# A nanobody against a strand and helix of an OsmC family protein

A tyrosine, set in a β-strand between two glutamates, marks this site on the OsmC family protein of Caldalkalibacillus thermarum. Every structure and outcome described here comes from computation, with no binding measurements behind it.

Target sequence: MKETLTYRAKENGFIINLPYGELHVSGDAQYGFRPYQLLVSAVAVCSGGVLRKILHKQRIKIDDIALSAEVTRREEGAQEIEKIHIHFKITGKNLSEQKIEKALALTRKHCSMVQSVKDSIEISESYELIDPEEN

Starting nanobody: EVQLVESGGGLVQPGGSLRLSCAASGRYFLPSVVGWFRQAPGKGRELVASINLFDGKTYYPDSVEGRFTISRDNAKRMVYLQMNSLRAEDTAVYYCAAGSIIYGRTRYRYWGQGTQVTVSS

Co-folded model of the target and the binder:
């Protein structure tokens, strides 16, 4: 399946109208979202969404998933992204370490954004489990 | 799976220093906490340092505080233990261990094979 995305130039960036809304992209954060942050966001949020879906299919009830992503870029040259580490804060009662670790392994395998970049960017994951009643 | 390899152990005189290194490798998971444990013959494993890999918070028991320092190099996936002012009672096998925070407590699930530290005259 093929899809064409069409962008229009604006002063100091580019713009596209997507079904959800207007997206402004620029190397200068004053004029749009930075390209590298969009790439990292795509990888992290894809991972979070896949994990949520897998846990639901396995009937593992959770209250929340919060994500953080640590990105490492080369300091010279094109300053390309070398590493993305995604930390999952998973809130829920009586969660099993083994089941969560298995779900994270399946998440990596089924996350299209991770699979799209795995040969050029080192992707890693970690997690912690949080009891909703202990805050 | 996370794999841990320690290095830097050896024989040192009392009052000397050693720096232990822990190399972490793995395809999918980077631990959120790394700790150094030691085990003298006939005794249980004792935590001597830990570091949270995201906020850098460290912990040391009283027996080594002020003498041992844990640090990390995220780009190299390395964790170090600097041991100064070594004493005979520091003689042990030192293990690097890694884990996750589970309901407020660190669960160390991945262990290296250990490196021997011997402090003697």
């Amino acid at each position: 399946m093929k899809e064409t995305l069409t962008y229009r130039a604006k002063e100091n960036g580019f713009i596209i109208n997507l079904p959800y809304g207007e997206l402004h992209v620029s190397g200068d954060a004053q004029y749009g979202f930075r390209p590298y942050q969009l790439l990292v966001s795509a990888v992290a949020v894809c991972s979070g969404g896949v994990l949520r879906k897998i846990l639901h299919k396995q009937r593992i009830k959770i209250d929340d998933i919060a994500l953080s992503a640590e990105v490492t870029r080369r300091e010279e040259g094109a300053q390309e992204i070398e590493k993305i580490h995604i930390h999952f804060k998973i809130t829920g009662k009586n969660l099993s370490e083994q089941k969560i670790e298995k779900a994270l392994a399946l998440t990596r395998k089924h996350c299209s954004m991770v699979q799209s970049v795995k040969d050029s960017i080192e992707i890693s994951e970690s997690y912690e489990l949080i009891d909703p009643e202990e805050n | 799976e996370v794999q841990l390899v320690e290095s830097g152990g050896g024989l040192v005189q009392p009052g000397g220093s050693l720096r232990l290194s822990c190399a972490a490798s793995g395809r999918y998971f980077l631990p959120s906490v790394v700790g150094w444990f030691r085990q003298a013959p006939g005794k249980g494993r004792e935590l001597v340092a830990s570091i949270n890999l995201f906020d850098g918070k460290t912990y040391y028991p009283d027996s080594v505080e002020g003498r041992f320092t844990i640090s990390r190099d995220n780009a190299k996936r390395m964790v170090y233990l600097q041991m100064n002012s070594l004493r005979a009672e520091d003689t042990a096998v030192y293990y690097c261990a890694a884990g996750s925070i589970i309901y407020g407590r660190t669960r160390y699930r991945y262990w290296g094979q250990g490196t021997q530290v011997t402090v003697s005259s």

Numbering runs sequentially along each chain and follows no antibody scheme. The tyrosine is target Y127. In the starting model, nanobody CDR1 forms backbone hydrogen bonds with its strand at target E125, and CDR3 does so at target L129. CDR3 also reaches E97 and E101 on a target helix, while CDR2 lies over target H85 and H87. Mutations always refer to the nanobody, and each design is compared with the parent, the best design up to that point.

## CDR1 and the target strand

The first design is Y28G+L30M+N52K. In CDR1, Y28 rests against target R108 and L30 against target H85, and both bond to target E125 through the backbone; N52 in CDR2 has no lasting partner. Computed binding goes up, and this design becomes the parent. G28 loses the tyrosine's contacts, M30 keeps the leucine's and adds target S124, and K52 has no steady contact. Nanobody S32 gains a hydrogen bond to the backbone of target Y127. CDR1 may settle better along the strand, though no single mutation can be credited.

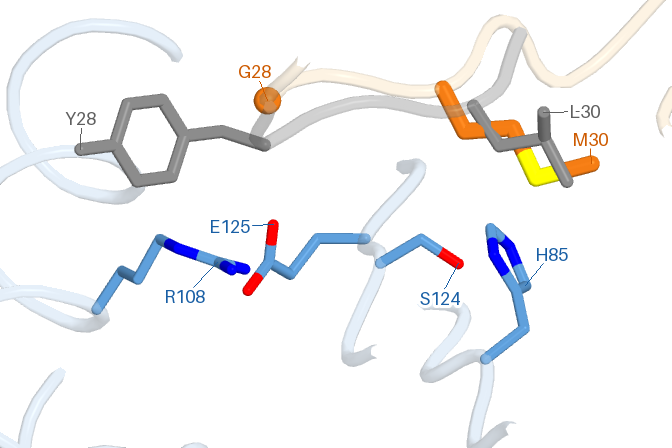
L30M and Y28G near target H85, R108, S124 and E125, with old side chains in gray, new ones in orange and target residues in blue. The close-ups each come from a single predicted structure, whose polar contacts are dashed; some don't hold up in repeat predictions, and the text doesn't count them.

G28D+S100E replaces the uncontacted glycine and a CDR3 serine that lies against target Y127. Predicted binding is much weaker, and the nanobody can no longer be placed reliably. Both mutations add negative charge near a surface carrying target E97, E101 and E125, so repulsion is a plausible cause.

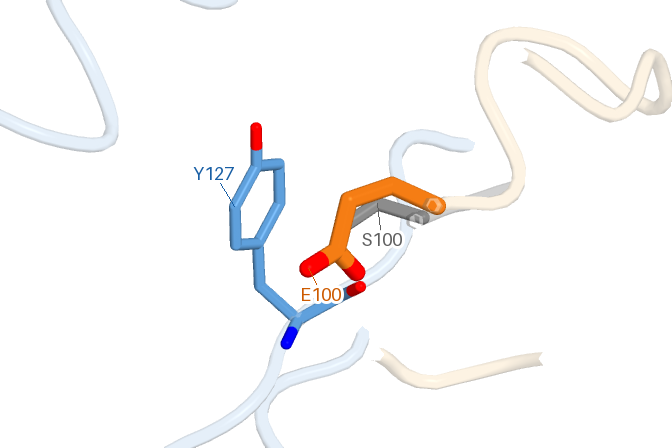
S100E beside target Y127.

## CDR2 and the tip of CDR3

In F54N+Y103W, the CDR2 phenylalanine being replaced covers target S68, A69, E70 and H87. Y103, at the CDR3 tip, hydrogen-bonds to the backbone of target G92, N94 and L95, pairs its own backbone with target L129, and lies along target L129, I130 and D131. Computed binding goes down sharply, leaving no dependable model of the complex. Tryptophan is larger and lacks the hydroxyl that suits this target loop, although the lost phenylalanine could also contribute.

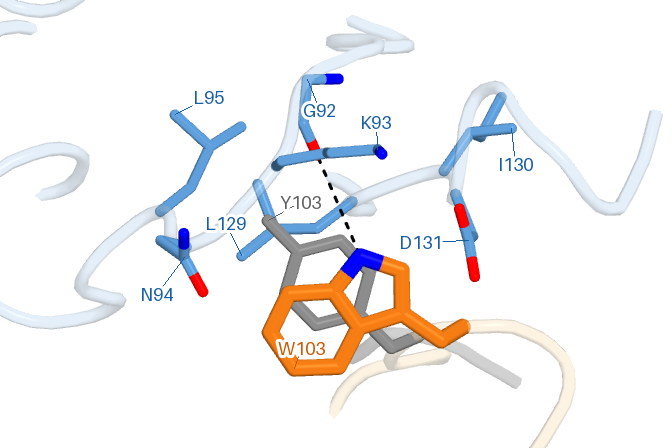
Y103W beside target G92 to L95 and L129 to D131.

F54L+Y103I puts aliphatic side chains in place of the same two rings, one over target H87 and the other at the target loop. Again predicted binding is far weaker and the binding mode is unresolved. Isoleucine cannot hydrogen-bond through its side chain, which suggests that hydrophobicity is not enough at 103, but the two mutations are not separated.

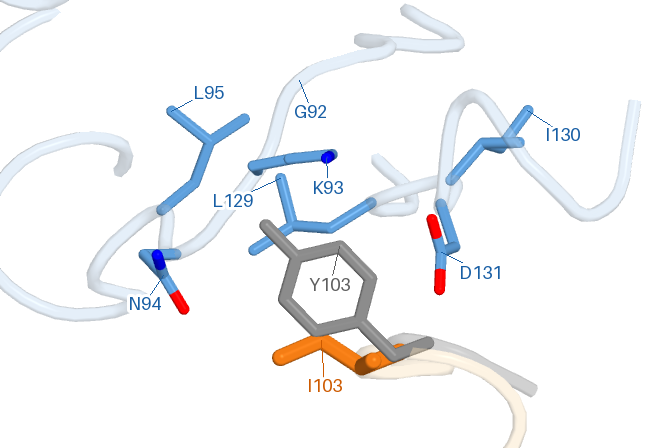
Y103I, with the variant laid onto the parent's pose, beside target G92 to L95 and L129 to D131.

## The central tyrosine and the acidic helix

S32N+R109Y changes the CDR1 serine bonded to the backbone of target Y127 and the CDR3 arginine that forms a salt bridge with target E101. The result is a large drop in computed binding, with no trustworthy placement. Asparagine may be too bulky so close to the strand, and tyrosine cannot supply the positive charge that complements the helix.

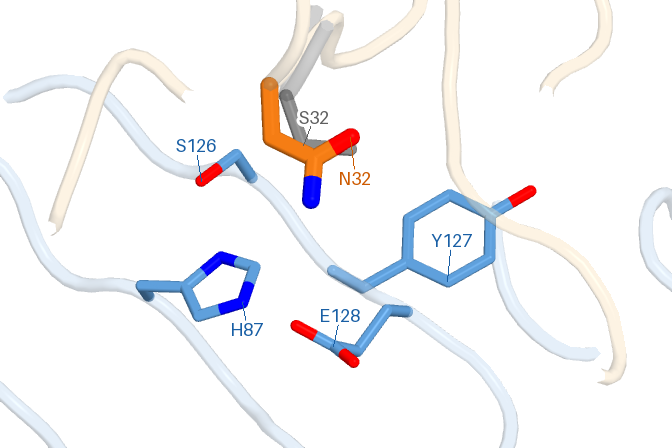
S32N near target H87, S126, Y127 and E128.

S100R+I101V alters neighbors in CDR3, where S100 touches target Y127 and I101 touches target E128 while bonding to the L129 backbone. Predicted binding is weaker. R100 stays against target Y127 and gains a salt bridge to target E101, but V101 retains only the backbone bond. CDR1 also loses contacts, including the S32 hydrogen bond. The new charge pair apparently fails to offset a looser fit along the strand.

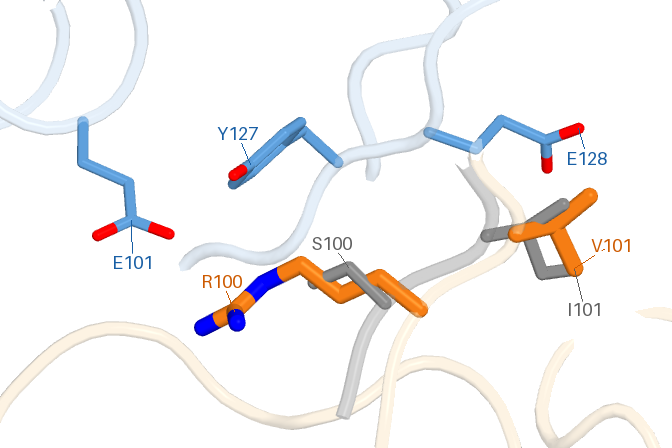
I101V and S100R with target E101, Y127 and E128.

S32A+I101T+I102V shortens three side chains: S32 at the target Y127 backbone, I101 at target E128, and I102, which sits among target E97, Y127 and L129. Computed binding goes down. A32 merely grazes the target, T101 keeps its backbone bond but leaves target E128, and V102 no longer reaches target Y127. The smaller residues probably cover the strand less completely.

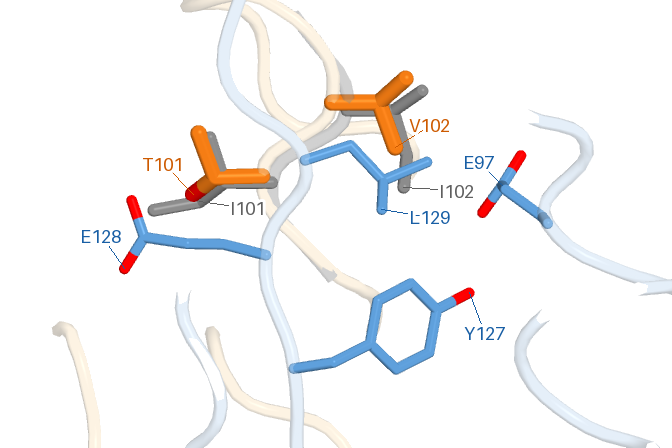
I102V and I101T with target E97, Y127, E128 and L129.

I101Q+I102H+Y103T rewrites the CDR3 segment that runs along target Y127 to D131 and reaches the loop at target G92. Predicted binding is much weaker, and the complex has no well-defined arrangement. Polar residues replace both isoleucines, and threonine is likely too short to reach the target loop; any of these changes could be responsible.

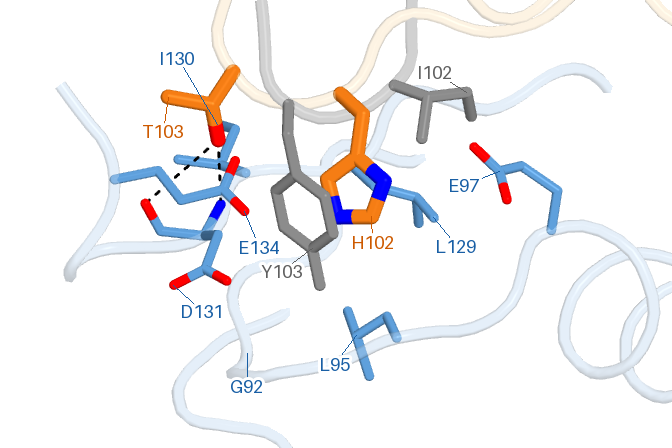
Y103T and I102H near target G92, L95, E97 and L129 to D131.

S100P changes only the serine lying against target Y127. Predicted binding is stronger, and the proline is carried forward. P100 touches the same tyrosine, so no new partner explains the gain. Proline offers a nonpolar face to the aromatic ring and restricts the backbone, which may hold CDR3 in a shape suited to the strand.

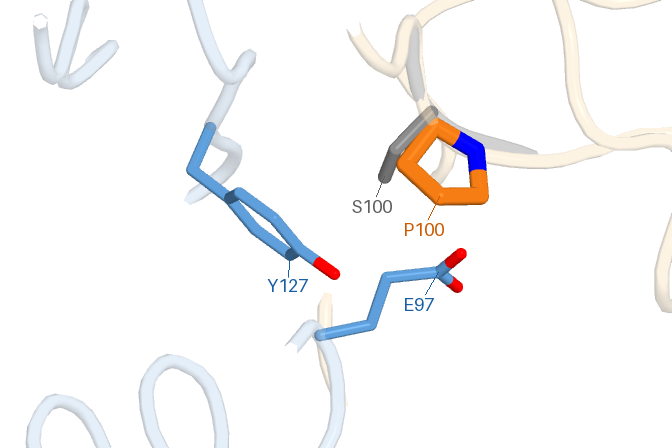
S100P near target E97 and Y127.

## Along the strand, from CDR1 to CDR3

F29N+R109K replaces a CDR1 phenylalanine in contact with target E101, L104 and E125, and the arginine that in this parent bridges target E97 and E101. Computed binding goes up, making this the new parent. K109 preserves both salt bridges. N29 gives up the ring's packing but forms a hydrogen bond with target E125 involving the backbone, and nanobody G28 now pairs with the E125 backbone too. Closer strand pairing may explain the gain, despite framework R77 approaching the like-charged target K83.

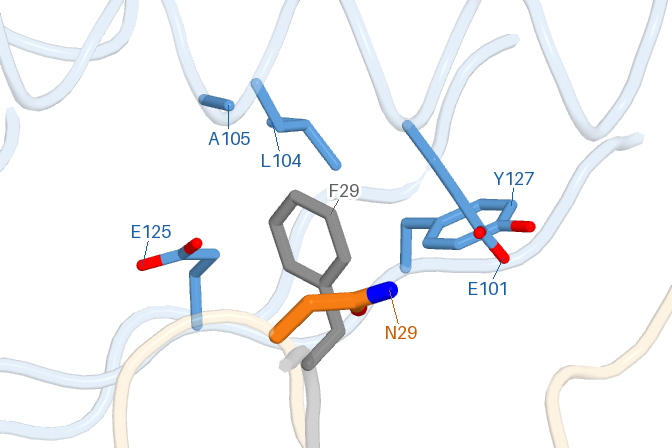
F29N near target E101, L104, E125 and Y127.

In S32D+Y103E, acids replace the serine bonded to target Y127 and the tyrosine bonded to the target G92 to L95 loop. Computed binding falls steeply, and no reliable pose emerges. Carboxylates cannot normally donate hydrogen bonds to backbone carbonyls, and these would probably be repelled by target E128 and D131.

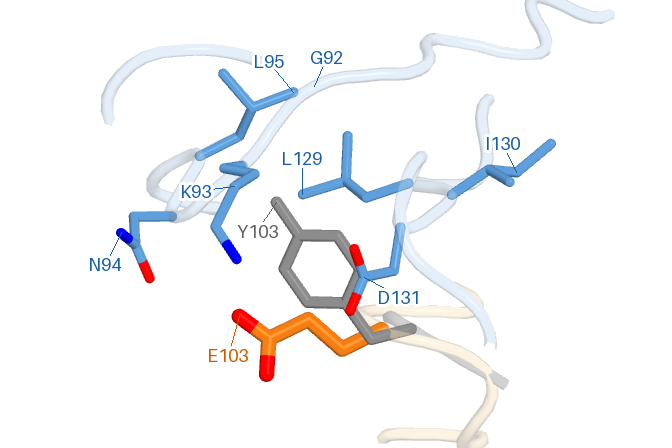
Y103E, with the variant laid onto the parent's pose, beside target G92 to L95 and L129 to D131.

N29F+I101K restores phenylalanine where asparagine bonds to target E125 and replaces the isoleucine resting on target E128. Predicted binding is weaker. F29 only brushes target E125, and the G28 backbone bond disappears. K101 keeps the backbone bond to target L129 but forms no salt bridge with E128 and loses the packing there. Both parts of the strand pairing seem to suffer.

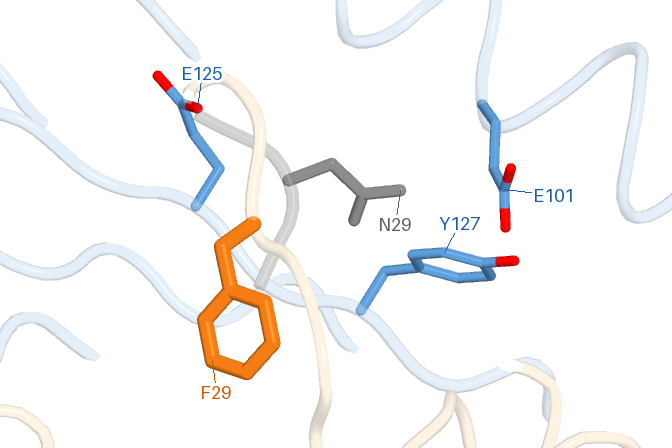
N29F near target E101, E125 and Y127.

P100R+I101V exchanges the proline on target Y127 and the isoleucine on target E128. Computed binding goes down. As before, R100 reaches target E101, V101 leaves target E128, and the S32 hydrogen bond is lost. Nanobody K109 also loses its bridge to target E97, so the arginine may rearrange the charge pairs more than it adds to them.

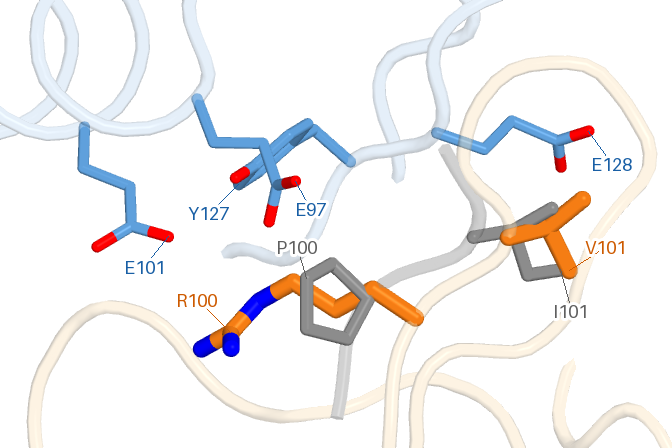
I101V and P100R with target E97, E101, Y127 and E128.

## CDR1 and CDR2 on either side of the strand

N29L+F54N replaces the asparagine bonded to target E125 and the phenylalanine that now touches just target H87. Predicted binding is stronger, and both mutations enter the parent. L29 fits among target E101, E125 and Y127, while N54 maintains contact with target H87. Leucine plausibly fills the space between helix and strand without the bulk of a ring. Since F54N is tolerated here, Y103W becomes the likelier cause of the earlier loss with F54N+Y103W, although the parents differ.

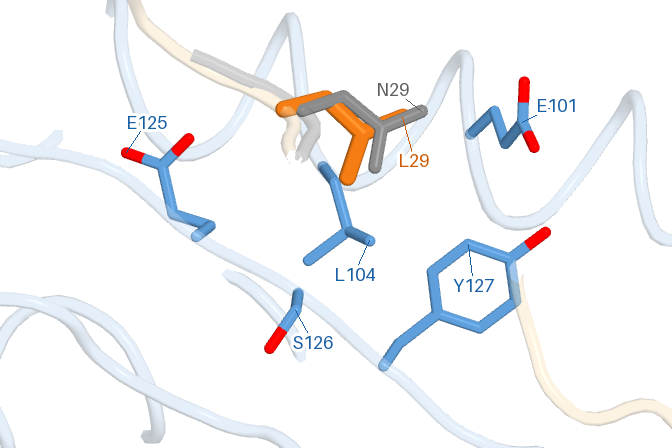
N29L among target E101, L104, E125, S126 and Y127.

P31A+N54Y changes a CDR1 proline in marginal contact with target S126 and the asparagine on target H87. Computed binding goes down. Y54 keeps target H87, adds K89 and hydrogen-bonds to E128, while A31 remains marginal. However, CDR1 rearranges: M30 takes over target E101 and Y127 from L29, and the G28 backbone bond is lost. The proline may have helped hold this loop in register, though the tyrosine could also drive the shift.

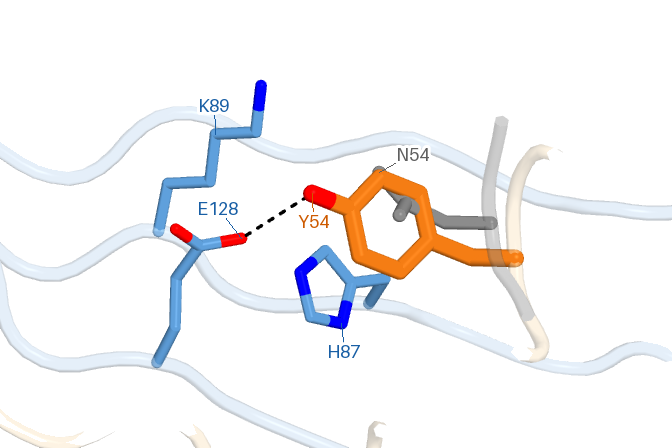
N54Y near target H87, K89 and E128.

G26L+L29Y+P100A alters a CDR1 glycine with no regular partner, the leucine among target E101, E125 and Y127, and the proline on target Y127. Predicted binding is far weaker. L26 finds no steady contact, Y29 retains only target E101, and the G28 backbone bond is again lost; A100 still touches target Y127. A ring may fit poorly at 29, and removing a glycine and a proline could disturb both loops.

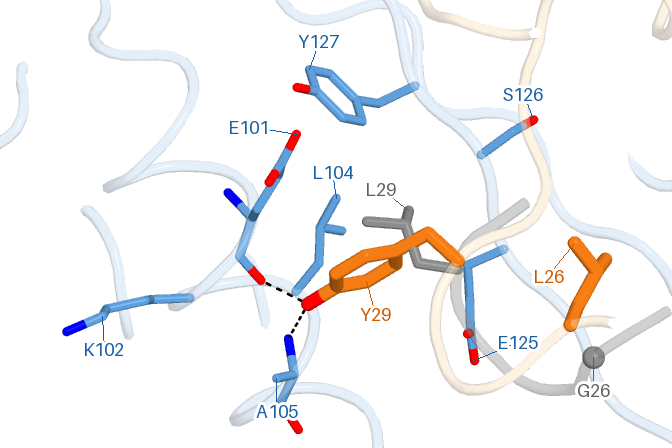
L29Y and G26L near target E101, L104, E125 and Y127.

## The interface as a whole

The best design is the one produced by N29L+F54N, carrying Y28G+F29L+L30M+N52K+F54N+S100P+R109K relative to the start. Its predicted binding is much stronger than the starting nanobody's, and its interface is modelled with confidence.

Final nanobody: EVQLVESGGGLVQPGGSLRLSCAASGRGLMPSVVGWFRQAPGKGRELVASIKLNDGKTYYPDSVEGRFTISRDNAKRMVYLQMNSLRAEDTAVYYCAAGPIIYGRTRYKYWGQGTQVTVSS

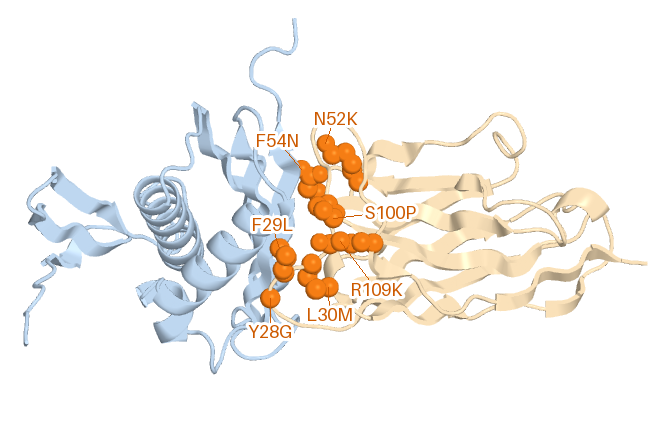
The final complex, with the target in pale blue, the nanobody in pale orange and side chains that differ from the start as orange spheres.

The predictions favor a binder that follows the target strand with backbone hydrogen bonds, from G28 and M30 to target E125 and from I101 and Y103 to target L129, with a small hydroxyl at S32 bonding to the Y127 backbone. Around target Y127 they favor nonpolar side chains of moderate size: leucine at 29, proline at 100 and isoleucine at 102, with another isoleucine at 101 covering target E128. Tyrosine appears best suited to 103, where it combines packing with hydrogen bonds to the target loop. Only the proline's benefit is shown by a single mutation.

Positive residues complement the acidic surroundings, with R107 and K109 meeting target E97, K109 also meeting E101, and K52 pairing with target E128 in the final model. Position 54 needs no ring to contact target H87. The predictions argue against adding acids along the strand, replacing Y103, shortening the CDR3 isoleucines, placing a ring at 29, or gaining a side-chain contact at the expense of the hydrogen bonds to the strand.